# Swaps in a nanobody against PBS lyase

The target is a bacterial PBS lyase.

Target sequence: MRNKKDTYISKEDFIKVIADFIEMGHIENIAAMFRQDKENYLLCGDLISDERYMVRIGMAVLFEELSRCNPHDLPLAIPSLRAKLRSETNYVRGDAATLLGIIGTDEAREPLKSLLNDPDRQVVEIVQDILSCP

Starting nanobody, numbered sequentially along the chain: EVQLVESGGGLVQAGGSLRLFCAASGFISDAAILAWLRQAPGKRREWVALILGKDVTEYADSVKDRFTISRDNAKNTVSLQMNSLKPEDTAIYFCARLGVFDSDLWGQGTQVTVSS

Predicted complex (target, then binder):
């Protein structure tokens, strides 16, 4: 185990740096990072957990860009996004659902069915809209 | 494997300037974050300046407006211009290519000492 030694920055710091660049609007640069190193897809759940509105908007823009250019890689984000469908925070659940909808595969859409009974009305509406489109 | 080598460190009086250089032995993609980090005696390593691509940068609050990171793709180098140096800036400075998990590359470090 070599994570979090004095010779590395933390995973949390790395995620924050990516989120900062997203907030600044550098979506094309972040998309290039994802194309170069696909392990970045594993961070998507943490990225959509950011409280800053502009980070969450930027993640949707990023996914739209990646869906046009690299659609076959998007499913790599499914495990981390799926985990966030159980977040205690309603906008995290809704944003995770939105990104899974952009991925659009059967694997991405299947876990959304459980959110049709979500206690937050906006989450239910997001999922209904996604699942009503084939 | 690509190697990173820092240079330009030394002793400087408070208020002075230094320029650090980081040379890469091979290609480093514009799609990777390059960074300068520092480790002061008795403290954890912290990043101070980051660059993605040609000009997407971020600085730690403690060095904002005093430090400038830049990249020269033709020379395969990253530099850190450090102005208005303070004794608190005394540290070993490291150049790194940051990545997810264990994909980081690091240099050996160069000592910067700022005397009063």
């Amino acid at each position: 185990m070599r994570n979090k030694k004095d010779t590395y920055i933390s995973k949390e710091d790395f995620i924050k740096v990516i989120a900062d660049f997203i907030e600044m609007g550098h979506i094309e640069n972040i998309a290039a990072m994802f194309r170069q190193d696909k392990e970045n897809y594993l961070l998507c759940g943490d990225l959509i957990s950011d409280e800053r509105y502009m980070v969450r908007i930027g993640m949707a823009v990023l996914f739209e860009e990646l869906s046009r250019c690299n659609p076959h890689d998007l499913p790599l984000a499914i495990p981390s996004l799926r985990a966030k469908l159980r977040s205690e925070t309603n906008y995290v659940r809704g944003d995770a659902a939105t990104l899974l909808g952009i991925i659009g595969t059967d694997e991405a859409r299947e876990p959304l069915k459980s959110l049709l009974n979500d206690p937050d009305r906006q989450v239910v509406e997001i999922v209904q809209d996604i699942l009503s489109c084939p | 494997e690509v190697q990173l080598v820092e240079s330009g460190g030394g002793l400087v009086q408070a208020g002075g300037s230094l320029r650090l250089f980081c040379a890469a032995s091979g290609f480093i993609s514009d799609a990777a974050i390059l960074a300068w980090l520092r480790q002061a005696p008795g403290k954890r390593r912290e990043w101070v300046a980051l660059i993605l691509g040609k000009d997407v940068t971020e600085y730690a609050d403690s060095v904002k407006d005093r430090f400038t990171i830049s990249r020269d793709n033709a020379k395969n180098t990253v530099s850190l211009q450090m102005n208005s140096l303070k004794p608190e800036d005394t540290a070993i400075y490291f150049c790194a290519r940051l990545g997810v998990f264990d994909s980081d590359l690091w240099g050996q470090g160069t000592q910067v000492t700022v005397s009063s």

Every structure and every judgment of binding here comes from computation, and none has been measured in an experiment.

## Trial 1: D102→K

With D102→K in CDR3, predicted binding is essentially unchanged. The aspartate forms a salt bridge with target R2, whereas the lysine finds no lasting partner, and binder R45 also loses its contact with target T7. The salt bridge therefore seems to contribute little. The starting nanobody remains the parent sequence.

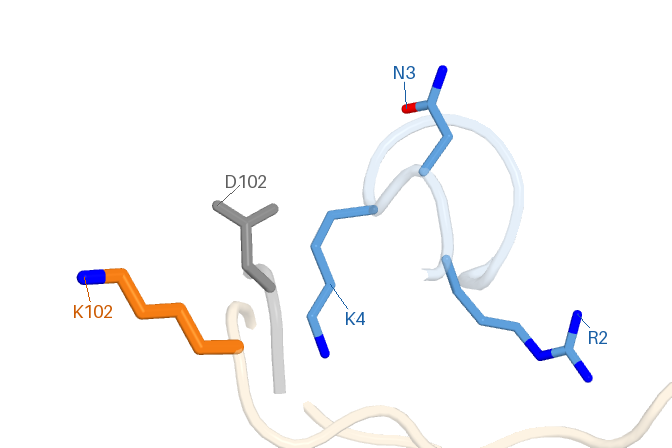
D102→K beside target R2, N3 and K4, with the old side chain in gray, the new one in orange and the target residues in blue. Each close-up shows one of several predicted models, with close polar atoms joined by dashes; a bond that most other predictions lack is treated as absent in the text.

## Trial 2: E58→K + D104→Q

The pair E58→K + D104→Q is expected to enhance affinity. In CDR2, E58 lies against target D20 and F21, putting one negative charge close to another. Lysine keeps both contacts and removes that repulsion. In CDR3, D104 has no steady partner, but glutamine rests on target T7 and hydrogen-bonds to the backbone of target Y8 and I9.

Elsewhere, binder L50 gains contact with target F21, binder S103 hydrogen-bonds to target D37, and binder R45 shifts from target D6 and T7 to Y8. Charge relief and the new backbone bonds are both plausible causes, and this trial cannot separate them. Both swaps enter the parent sequence.

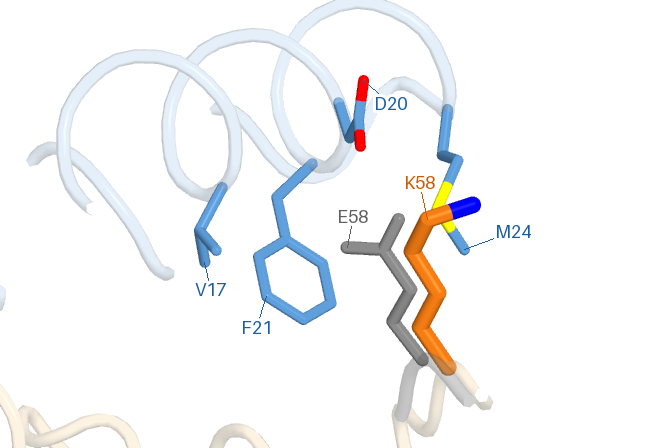
E58→K with target V17, D20, F21 and M24.

## Trial 3: T57→L

T57→L leaves predicted binding about where it was. This CDR2 threonine only grazes target M24, and leucine does no more than brush target F21 and M24. Although binder L52 picks up contact with target M33, position 57 appears too peripheral for added hydrophobic bulk to matter. The parent sequence keeps threonine.

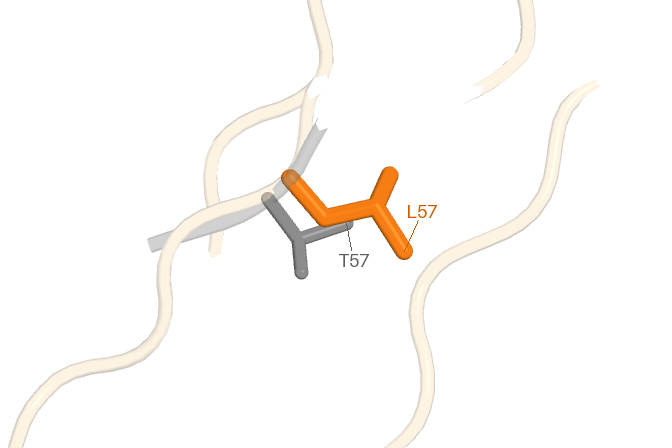
T57→L, with no target residue near enough to be drawn.

## Trial 4: A31→I

Predicted binding is reduced by A31→I in CDR1. Alanine and isoleucine both sit against A32 and Q36 on a target helix, and the variant even adds contacts from binder L98 to target V17 and from binder W106 to target T7. The contacts do not explain the loss, though a bulky, branched residue may fit less comfortably against the helix. Alanine stays.

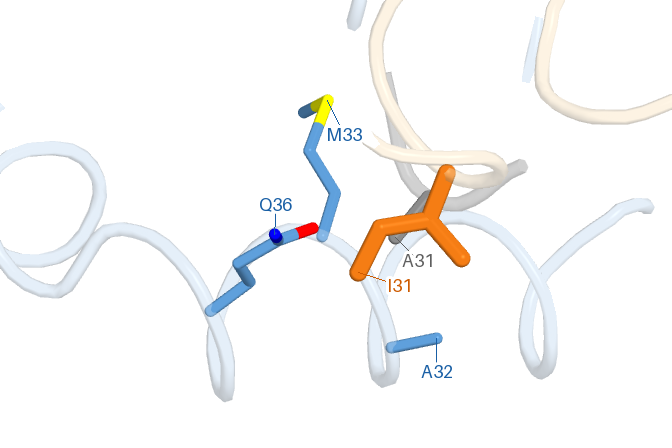
A31→I next to target A32, M33 and Q36.

## Trial 5: L52→I

L52→I in CDR2 improves predicted binding. Both isomers touch target F21 and N29, and the contact gained lies elsewhere, between binder framework residue W106 and target T7. Isoleucine branches closer to the backbone and may suit this surface better, but the local contacts show no clear cause. The swap joins the parent sequence.

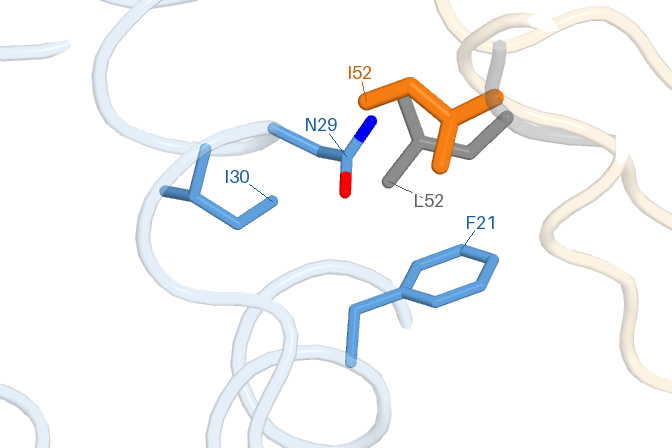
L52→I with target F21, N29 and I30.

## Trial 6: S103→N

S103→N makes no appreciable difference to predicted binding. In the current parent sequence, this CDR3 serine only just reaches target D37. Asparagine makes a hydrogen bond to it, and binder L37 gains contact with target I9. The new bond may do little more than replace bonds to water. The swap is not carried forward.

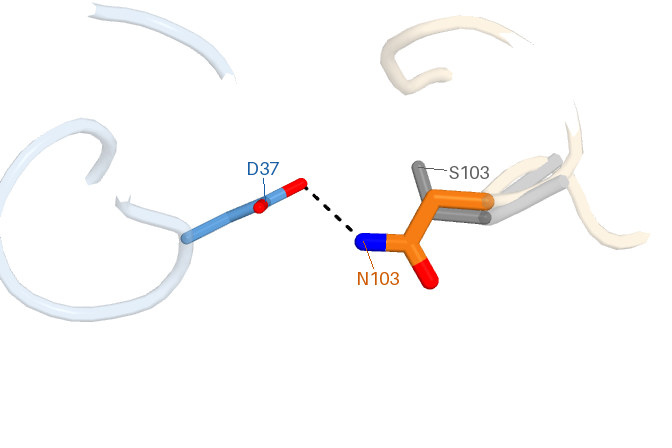
S103→N beside target D37.

## Trial 7: D55→S + Q104→N

Together, D55→S + Q104→N are expected to reduce affinity. Position 55 in CDR2 makes no persistent target contact with either side chain. Binder Q104 lies against target Y8 and hydrogen-bonds to the backbone of target I9, while asparagine merely touches I9. An amide that is one methylene too short to make the bond is the likelier explanation, although an effect of D55→S cannot be excluded. Neither swap is kept.

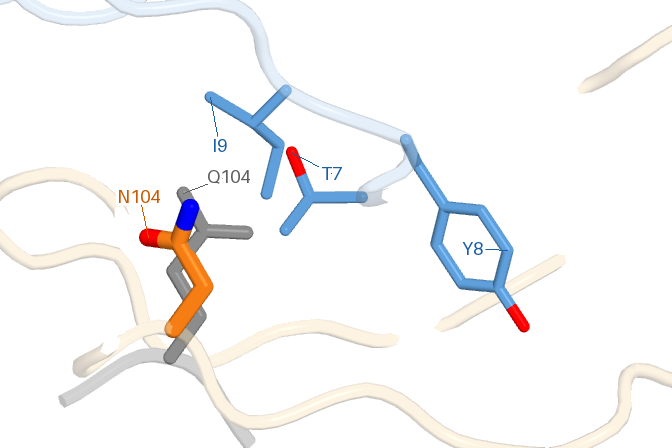
Q104→N alongside target T7, Y8 and I9.

## Trial 8: V56→Q + V100→I

Predicted binding holds roughly level with V56→Q + V100→I. In CDR2, V56 touches target F21 and H26; glutamine hydrogen-bonds to H26 but gives up F21. In CDR3, isoleucine meets target F14, E39 and L43 just as valine does. Target T7, meanwhile, loses its backbone hydrogen bond to binder R45 and its packing against binder W106. The swaps may each be neutral or may offset one another, and the parent sequence stands.

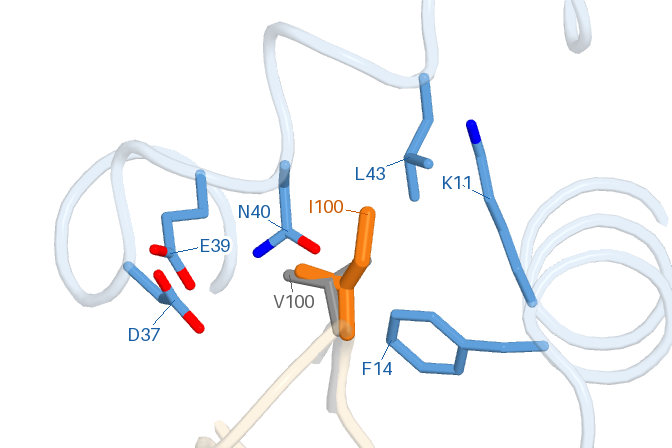
V100→I among target K11, F14, D37, E39, N40 and L43.

## Trial 9: A31→R + I33→Y

A31→R + I33→Y sharply reduces predicted binding. In the parent sequence, these CDR1 residues face the target's helices, with binder A31 against target A32 and Q36, and binder I33 on the hydrophobic patch of target V17, F21 and M33. The variant cannot be placed reliably on the target, so its contacts are unknown. Crowding by the larger side chains is a reasonable guess and would agree with A31→I, but neither swap can be blamed alone. Both are dropped.

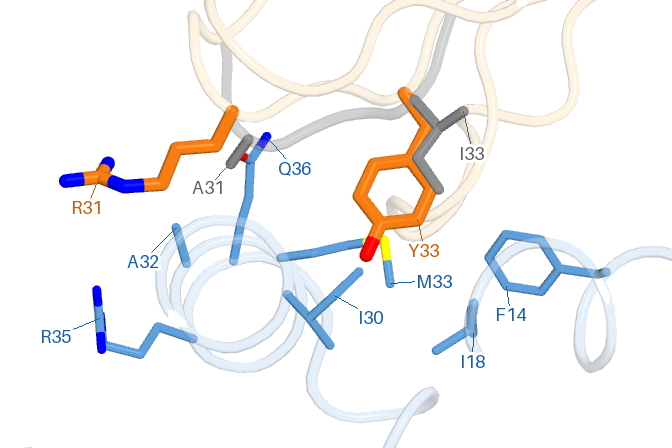
A31→R + I33→Y laid onto the pose of the parent sequence, with target F14, I18, I30, A32, M33, R35 and Q36.

## Trial 10: L34→M

After L34→M, predicted binding is much the same. Although this CDR1 position is next to binder I33, neither leucine nor methionine engages the target steadily. A conservative exchange outside the contact surface appears to be tolerated, and the parent sequence retains leucine.

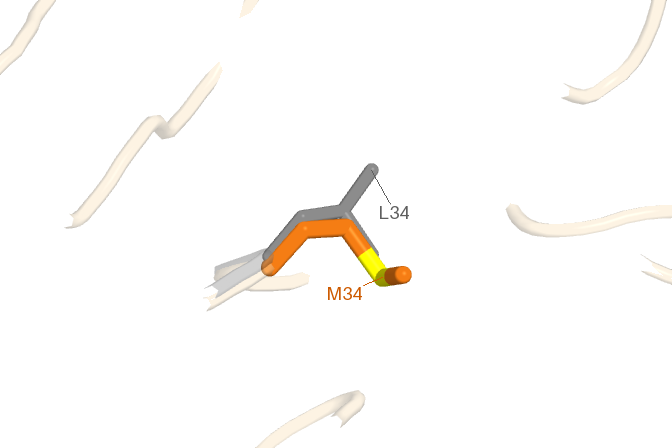
L34→M, with no target residue close enough to appear.

## Trial 11: L50→M

L50→M is also neutral for predicted binding. This CDR2 residue does sit in the interface, against target V17 and F21, and methionine preserves those contacts. The site seems to accept either nonpolar side chain of about this size. Leucine remains in place.

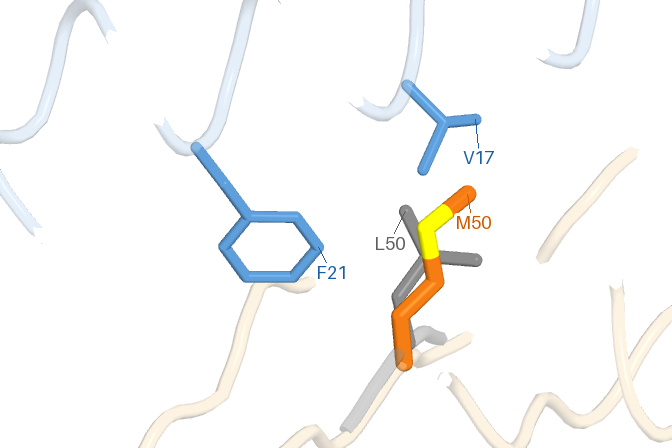
L50→M with target V17 and F21.

## Trial 12: V56→T + G99→A

The combination V56→T + G99→A lowers predicted affinity. Threonine keeps valine's contacts with target F21 and H26 and adds a hydrogen bond to target N29. In CDR3, glycine skims target F14, and alanine lightly touches target D37 as well. Binder I33, however, loses contact with target V17.

Partly burying a hydroxyl could cost more than its hydrogen bond returns, or the loop could need glycine's backbone freedom. The paired swaps leave this unresolved, and neither is adopted.

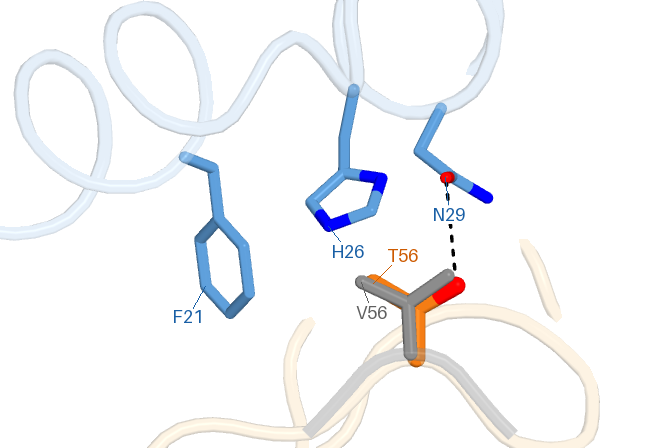
V56→T near target F21, H26 and N29.

## Trial 13: I33→P + L98→D

Predicted binding falls steeply with I33→P + L98→D. Binder I33 normally covers target V17, F21 and M33, while L98 in CDR3 covers target I9, F14 and V17. No trustworthy model of the variant complex emerges. Proline may distort the CDR1 backbone, and aspartate would bring a charge onto a nonpolar surface, so either could account for the loss. The parent sequence is left as it is.

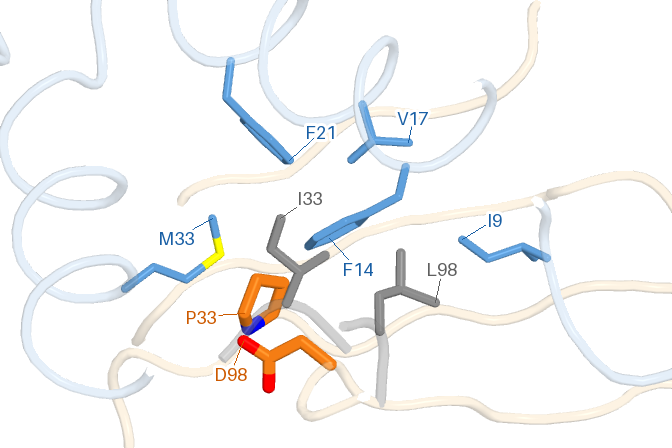
I33→P + L98→D superimposed on the pose of the parent sequence, with target I9, F14, V17, F21 and M33.

## Trial 14: I52→T

I52→T is expected to reduce affinity greatly. Isoleucine rests against target F21 and N29, but with threonine the nanobody has no dependable modelled position on the target. Threonine shares isoleucine's branching near the backbone while being smaller and polar. Since leucine also supports a complex, this site probably needs hydrophobic bulk first, with shape as a refinement. Isoleucine is retained.

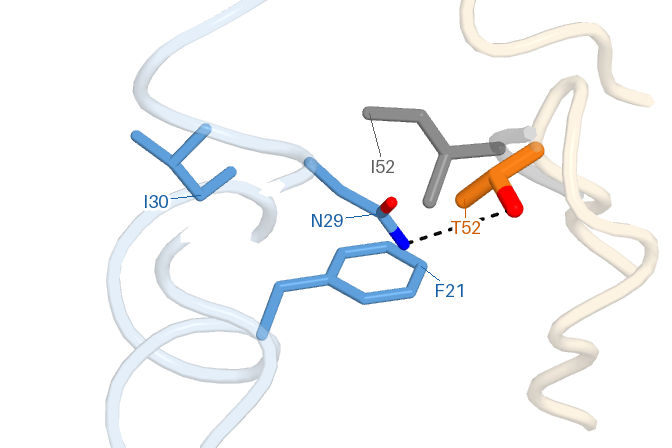
I52→T with target F21, N29 and I30.

## Trial 15: L98→I + F101→Y

With L98→I + F101→Y, both in CDR3, predicted binding is reduced. Isoleucine keeps leucine's contacts with target I9, F14 and V17. Binder F101 leans on target L42, whereas tyrosine lies against target E39 instead. Giving up that nonpolar partner may be the cost, although altered branching at position 98 could also matter. Neither swap is carried forward.

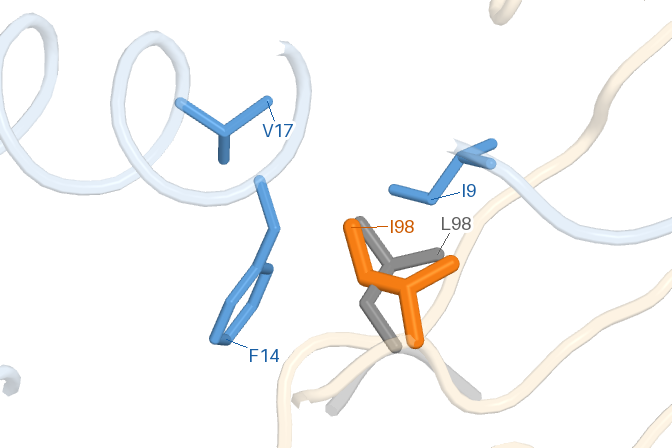
L98→I against target I9, F14 and V17.

## The final design

The best design is the one from trial 5, carrying L52→I + E58→K + D104→Q. Its predicted binding is greatly improved over the starting nanobody, and its interface is modelled with confidence.

Final sequence: EVQLVESGGGLVQAGGSLRLFCAASGFISDAAILAWLRQAPGKRREWVALIIGKDVTKYADSVKDRFTISRDNAKNTVSLQMNSLKPEDTAIYFCARLGVFDSQLWGQGTQVTVSS

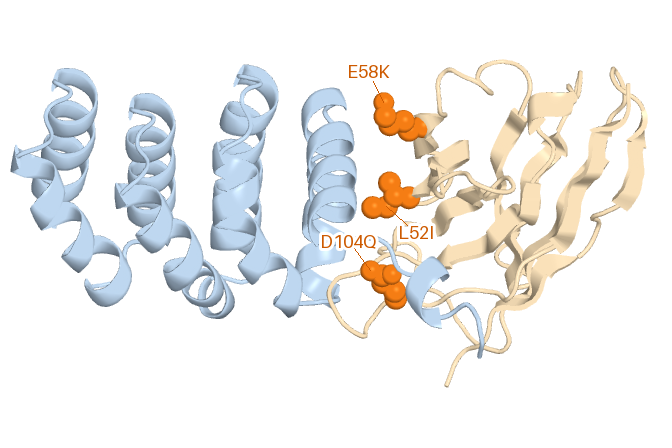
The whole final complex, with the target in pale blue, the binder in pale orange and the side chains from L52→I + E58→K + D104→Q as orange spheres.

## What this target wants from a binder

The predictions favor a hydrophobic face laid across the target's helices. Binder I33, L50, I52 and V56 gather around target F21, while binder L98, V100 and F101 cover target I9, F14, V17, L42 and L43. Position 52 does best with isoleucine among the residues tried, position 50 takes leucine or methionine, and position 31 favors a small alanine.

Around that face, the predictions favor K58 and Q104, which were introduced together. The lysine replaces an acid beside target D20, and the glutamine is long enough to hydrogen-bond to the backbone of target I9. Binder framework residues R45 and W106 help hold the same stretch, from target D6 to I9.

The clearest things to avoid are bulk at binder position 31 and a small polar residue at 52. Paired swaps also caution, less directly, against tyrosine or proline at 33, threonine at 56, aspartate or isoleucine at 98, alanine at 99, tyrosine at 101 and a shorter amide at 104. The swaps tried at 34, 57, 102 and 103 make little difference, and an extra hydrogen bond alone is no assurance of better predicted binding.